Shaping a nanobody against a salmonid pyrin domain protein

The surface covered by our nanobody was a patch of helices and adjoining loops on a pyrin domain-containing protein from Salmoninae, with greasy side chains lying beside acidic ones. Every structure and every verdict on binding here came from computation, and none from experiment.

The target sequence: MIIVVFHCLDVSRSYNAWIGILRRLLATLEELVTDELKMFQWFLNQNVLEGFSSIPSSRLENADRQDTVDKMVETYGPEGAVKISLEILRKMDQNNLAENLIICP

The starting nanobody: QVQLQESGGGLVQAGGSLRLSCATSTHIDNSIVMAWFRQAPGKEREFVAVLVGNPGNTDYANSVKNRFTISRDNAKNTVYLQMNSLKPEDTAVYYCAAISLRDYIRGLLDGYNWGQGTQVTVSS

Here is the predicted structure of the unmutated complex.
Amino acid sequence: MIIVVFHCLDVSRSYNAWIGILRRLLATLEELVTDELKMFQWFLNQNVLEGFSSIPSSRLENADRQDTVDKMVETYGPEGAVKISLEILRKMDQNNLAENLIICP
Amino acid sequence: QVQLQESGGGLVQAGGSLRLSCATSTHIDNSIVMAWFRQAPGKEREFVAVLVGNPGNTDYANSVKNRFTISRDNAKNTVYLQMNSLKPEDTAVYYCAAISLRDYIRGLLDGYNWGQGTQVTVSS
Repeated sequence: MIIVVFHCLDVSRSYNAWIGILRRLLATLEELVTDELKMFQWFLNQNVLEGFSSIPSSRLENADRQDTVDKMVETYGPEGAVKISLEILRKMDQNNLAENLIICP
Repeated sequence: QVQLQESGGGLVQAGGSLRLSCATSTHIDNSIVMAWFRQAPGKEREFVAVLVGNPGNTDYANSVKNRFTISRDNAKNTVYLQMNSLKPEDTAVYYCAAISLRDYIRGLLDGYNWGQGTQVTVSS
């Protein structure tokens, strides 16, 4: 749940804020196989969450996992990128990956 | 390589305000993470504020929350640190720093480019 992610972000802010959670987001997307990454990117192109704009297909063309995280952070900021990723992973029934993302180190 | 030049430091009374500026040699956009750090004599350089991505998502060290604001003006290739309600403990050299979003996300912190620093002295 977003509350757990929010608490992790608050605890980790002594320096280089966001680094821990963003590295976890990247690691999470690295667990997706090619077809799953395409599905994830398809959800980014749709209006998945209210208040978040979609990422146009042209900005995700040939994007790997790292490019995808970069684009999410560029578009939504660090917190938004985590929030939308959790929603997408849940819609994909990737509940283990979603749980791993929100566990504090 | 991004070159950074800080300005706006000086001597200010406790409770006062200063605005620091950081001019960059290249265009700033959402793919560049901008940050401010500071270093007091005999202490390690410490994080102050960071601005990541769009729409200018920001975070702050607890010691400066609600007193300092980081912002940027992409048209002027400049990043600002507005410092309000200054305390003697804020006395330090303040450094502007920049890193690519790609390096930041991967934790490749050696990728930070640093400015020369500007002195801020807060008198009691």

Residues were numbered sequentially along each chain, without an antibody numbering scheme. A script chose the changes, always in the binder, and each variant was compared with its parent, the best design up to that point.

1. We began with Asn57Leu and Tyr112Gln together. Asn57, in CDR2, had rested against target Gly77 and Pro78, while Tyr112, in CDR3, had grazed target Asn16. The variant's predicted engagement with the target faded sharply. No reliable pose emerged, and either change could have been responsible.

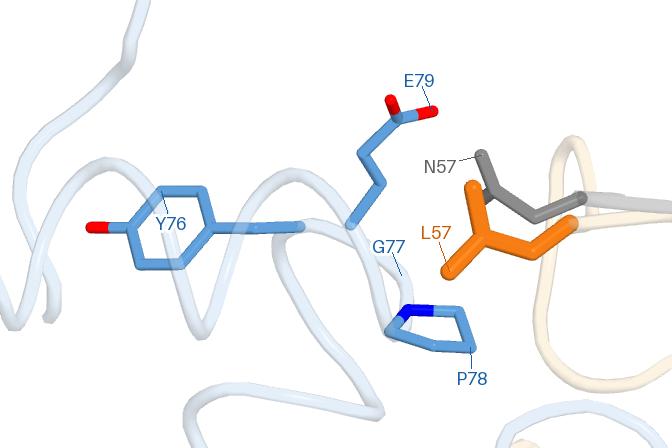
Asn57Leu, overlaid on the parent's pose near target Gly77 and Pro78, with the old side chain gray, the new one orange and target residues blue. These views use one predicted model apiece and draw its polar contacts as dashes; the discussion ignores those that don't recur across predictions.

2. Next came Arg106Met in CDR3. The arginine had packed against and hydrogen-bonded to target Gln66, and formed a salt bridge with Asp70. The binder ended up binding far worse in the prediction, and could not be placed with confidence. Methionine is long but uncharged, so it probably failed to replace those polar links.

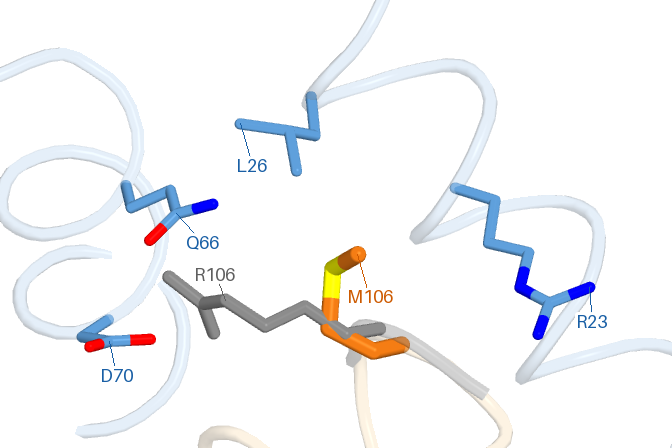
Arg106Met beside target Gln66 and Asp70.

3. Tyr104Ile replaced a CDR3 ring that had leaned on target Ile19 and Leu22. This variant was predicted to bind the target much worse. Its position on the target was uncertain; perhaps a short, branched side chain could not cover the hydrophobic surface that the ring had spanned.

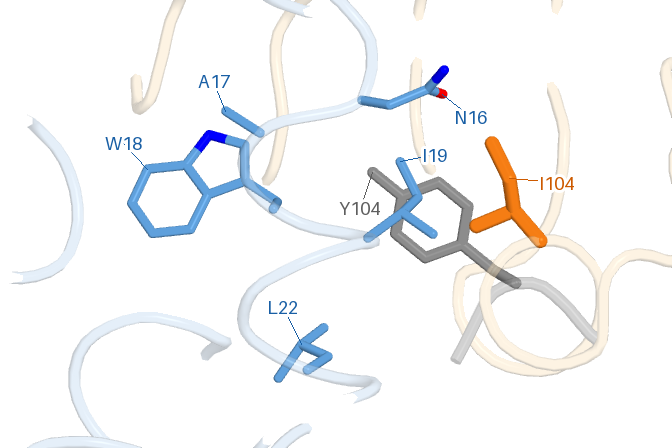
Tyr104Ile near target Trp18, Ile19 and Leu22.

4. Arg102His, also in CDR3, altered a residue with a hydrogen bond to target Gln66 and salt bridges to Asp67 and Asp70. Predicted engagement remained about steady, and the parent was kept. Histidine only brushed Asp70, so those links seemed dispensable, possibly because binder Arg106 was still available to the acidic patch.

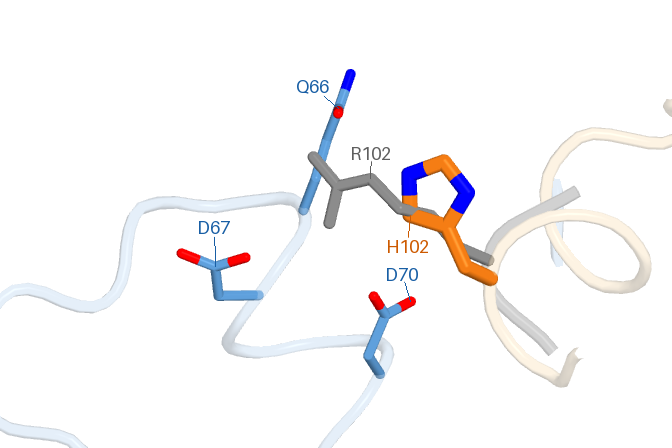
Arg102His facing target Gln66, Asp67 and Asp70.

5. Asn57Thr changed, on its own, the asparagine lying against target Gly77 and Pro78. The binder ended up with weaker modelled binding. Threonine kept Pro78 and traded Gly77 for Trp18. Its branch, close to the backbone, may have sat awkwardly between those two target rings.

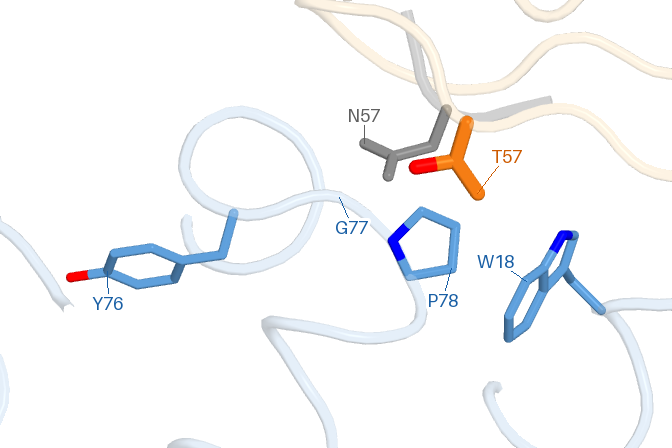
Asn57Thr among target Trp18, Gly77 and Pro78.

6. Tyr104Leu returned to the ring on target Ile19 and Leu22. The variant was expected to bind worse. The pose shifted: leucine met target Tyr15 and Ile19, and its backbone hydrogen-bonded to Arg23. Some contacts appeared elsewhere, but binder Asn30 lost its bond to target Glu74, and binder Val52 and Asp59 left target Pro78 and Trp18, respectively. With two aliphatic replacements faring poorly, the tyrosine seemed to help seat the whole nanobody.

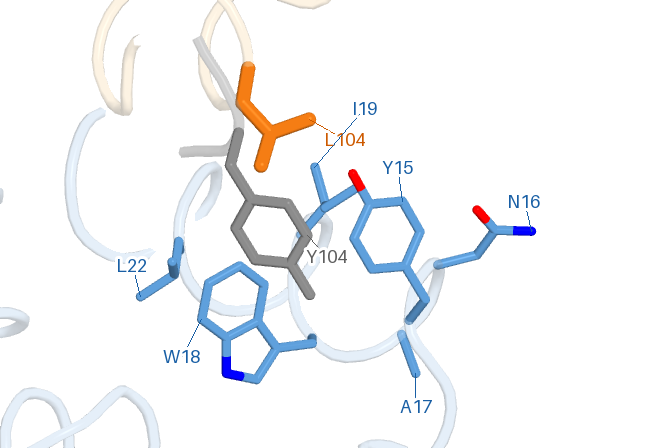
Tyr104Leu near target Tyr15, Ile19 and Leu22.

7. Arg102Asn and Ile105His arrived together in CDR3. Arg102 had engaged target Gln66, Asp67 and Asp70, and Ile105 had nestled among Leu22, Val69, Asp70 and Val73. Computed engagement fell steeply, leaving no trustworthy pose. A polar ring in Ile105's largely greasy site was the natural suspect, since position 102 had tolerated histidine, but neither change was tested alone.

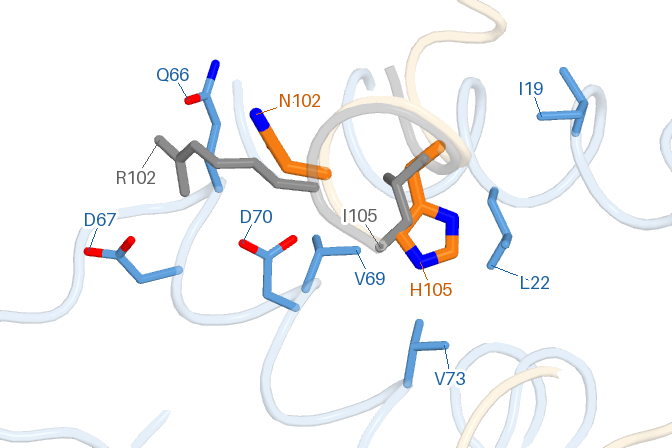
Arg102Asn and Ile105His, overlaid on the parent's pose near target Leu22, Asp67, Val69, Asp70 and Val73.

8. Tyr112Ile changed only the tyrosine that had grazed target Asn16. The binder ended up far poorer in predicted binding, with no dependable placement. So light a contact did not explain the loss; the tyrosine may have supported the shape of CDR3.

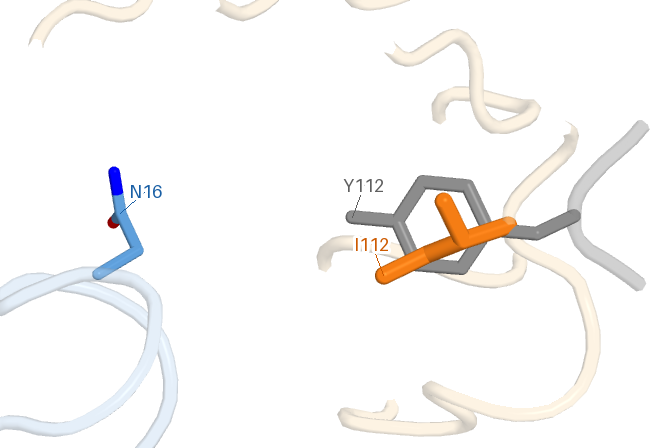
Tyr112Ile beside target Asn16.

9. Asn57Gly removed the side chain resting on target Gly77 and Pro78. This variant was predicted to bind better, and it became the parent. Glycine scarcely touched target Trp18 and Pro78, but the backbone of neighbouring binder Thr58 gained a hydrogen bond to Trp18, while a few packing contacts elsewhere lapsed. Extra room and flexibility probably let the CDR2 backbone approach the tryptophan.

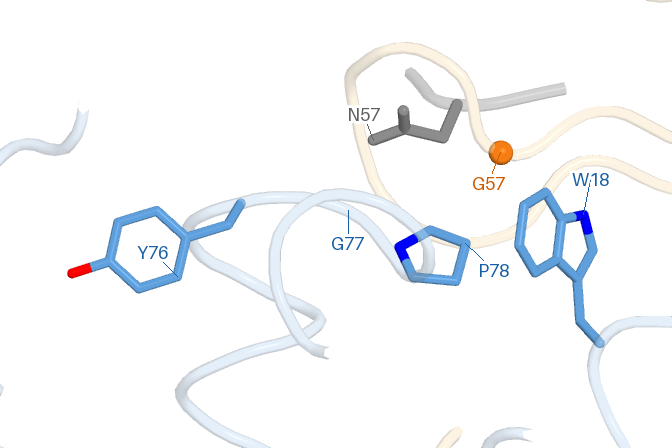
Asn57Gly near target Trp18, Gly77 and Pro78.

10. Asn54Ile altered a CDR2 residue that had skimmed the target from Val73 through Gly77. Predicted engagement intensified, and the change was carried forward with Gly57. Isoleucine packed against target Tyr76 and Gly77, and binder Ile105 reached target Leu26. A branched side chain apparently turned a loose approach into a snug fit at the end of the helix.

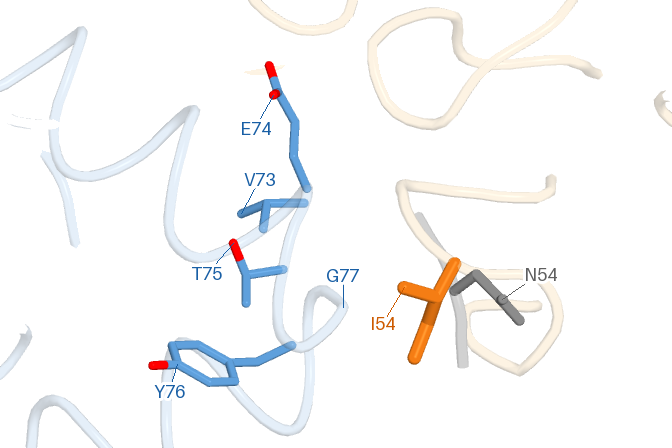
Asn54Ile alongside target Val73 through Gly77.

11. Gly57Asn restored the asparagine, and Tyr104Phe removed a hydroxyl. In the parent, Gly57 had lightly touched target Trp18 and Pro78, and Tyr104 had lain against Trp18 and Ile19. The binder ended up binding worse in the model. Asparagine returned to target Gly77 and Pro78, phenylalanine met Ile19 and Leu22, and both contacts with Gly77 and Leu26 made by binder Ile54 and Ile105, respectively, disappeared. Undoing the glycine could have accounted for the decline, so phenylalanine's own effect remained unknown.

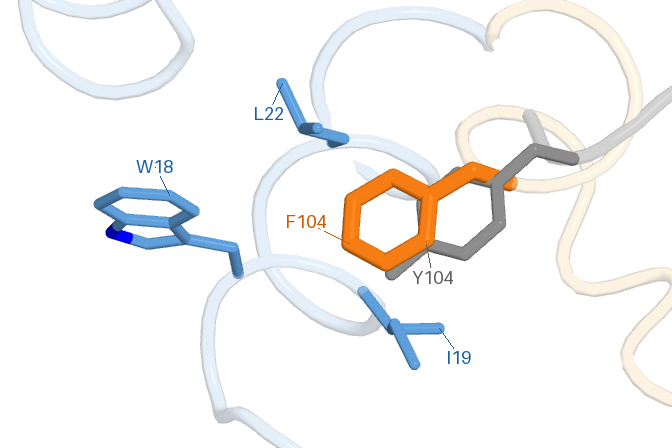
Tyr104Phe near target Trp18, Ile19 and Leu22.

12. Ser31Val in CDR1 was paired with Thr58Ile in CDR2. Ser31 had just reached target Glu74, and Thr58's backbone had hydrogen-bonded to Trp18. The variant was predicted to bind far worse and found no convincing pose. Both changes swapped a small hydroxyl-bearing residue for a hydrophobic one, and either might have disturbed its loop.

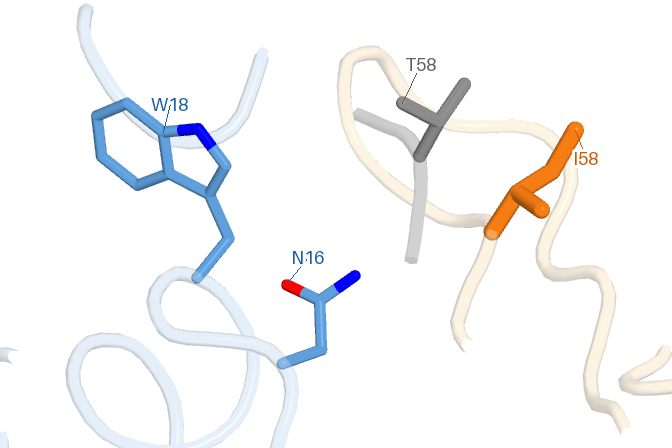
Thr58Ile near target Asn16 and Trp18.

13. Leu109Ser shortened a CDR3 residue that had packed against target Ile19. Modelled engagement dropped greatly. Serine made no lasting contact with the target, suggesting that Ile19 needed a hydrophobic partner large enough to reach it.

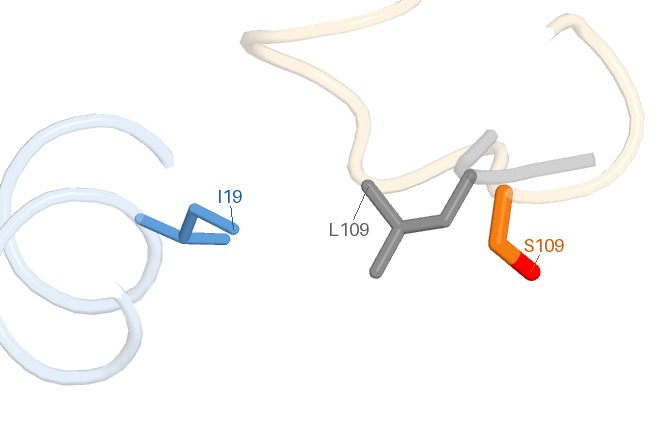
Leu109Ser opposite target Ile19.

14. Ile54Thr and Gly56Asp both lay in CDR2. Ile54 had pressed on target Tyr76 and Gly77, whereas Gly56 had made no consistent contact. The binder ended up with better predicted binding, and both changes entered the parent. Threonine kept the packing and added a hydrogen bond to Gly77's backbone. Asp56 stayed clear of the target, while binder Asp59 gained a salt bridge to target Arg13. Threonine's combination of branch and hydroxyl offered a plausible reason, though an indirect contribution from Asp56 could not be excluded.

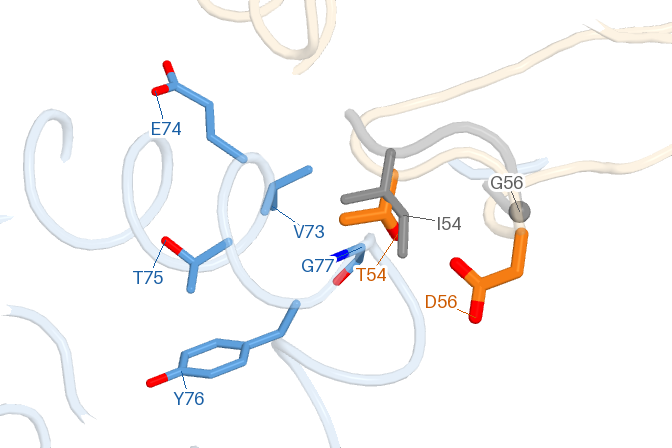
Ile54Thr and Gly56Asp, with target Val73 through Gly77.

15. Ser31Met enlarged the CDR1 residue at the edge of target Glu74. This variant was expected to bind much worse. Methionine found no stable contact, and despite some new contacts elsewhere, binder Asn30 lost both its packing and its hydrogen bond with Glu74, and binder Thr54 left target Tyr76. The added bulk probably rearranged CDR1.

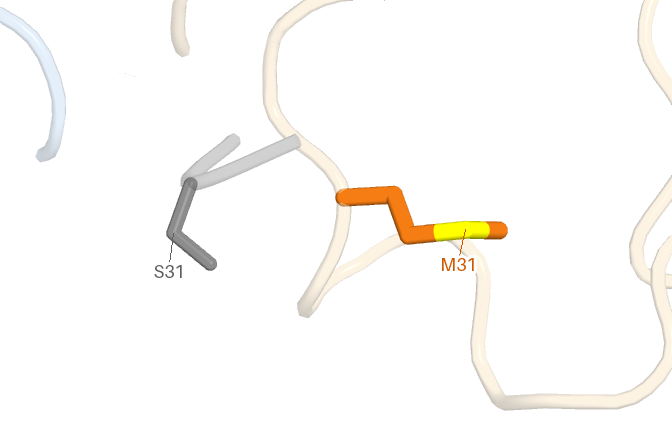
Ser31Met, with the parent overlaid on the new pose and no target residue near enough to draw.

16. Gly57Thr added a side chain where the parent's glycine backbone had hydrogen-bonded to target Trp18. Predicted engagement faded markedly. Threonine packed against Trp18 and Pro78 in place of that bond, and binder Thr54 and Asp59 lost their packing on target Gly77 and Ala17, respectively. As in the earlier threonine variant, the branch seemed to hold CDR2 out of position.

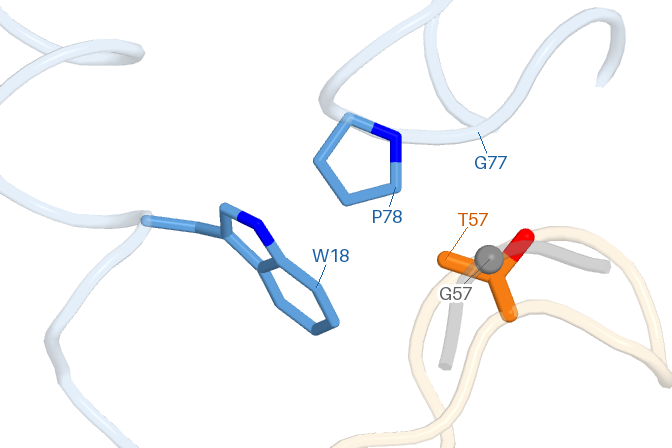
Gly57Thr among target Trp18, Gly77 and Pro78.

The best design overall was variant 14, which differed from the start by Asn54Thr, Gly56Asp and Asn57Gly. Its interface was confidently modelled, and its predicted binding was far better than the starting nanobody's.

Its sequence: QVQLQESGGGLVQAGGSLRLSCATSTHIDNSIVMAWFRQAPGKEREFVAVLVGTPDGTDYANSVKNRFTISRDNAKNTVYLQMNSLKPEDTAVYYCAAISLRDYIRGLLDGYNWGQGTQVTVSS

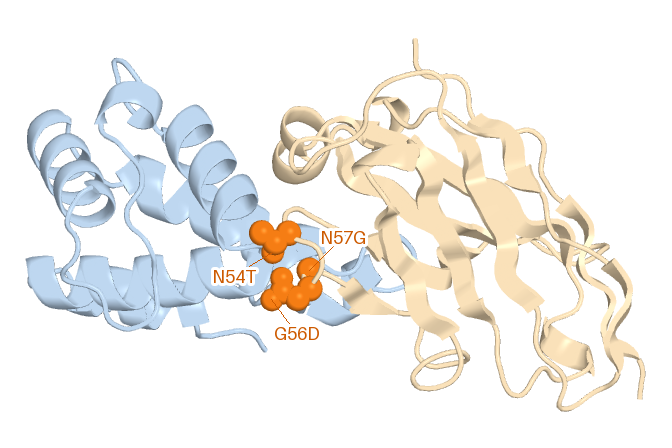
The final complex, with the target pale blue, the binder pale orange and side chains that differ from the start shown as orange spheres.

So what did this target want? The predictions favored a hydrophobic CDR3 core: tyrosine at binder position 104 against target Asn16, Trp18 and Ile19, leucine at 109 against Ile19, and probably isoleucine at 105 against Leu22, Leu26 and Val69. They also favored keeping Arg106 by target Gln66, although its salt bridge was absent from the final model, and Tyr112, which finally hydrogen-bonded to target Asn16. Binder position 102 was more forgiving, accepting histidine.

The predicted gains all came from CDR2. The models preferred glycine at 57, letting the backbone bond to target Trp18, and a compact, branched residue at 54 against target Tyr76 and Gly77, with the best design using threonine there alongside Asp56. In CDR1, they favored keeping the small Ser31 beside Asn30, which held target Glu74. They argued against bulk at binder positions 31 and 57, aliphatic replacements for either CDR3 tyrosine, losing the charge at 106, and a small polar residue at 109.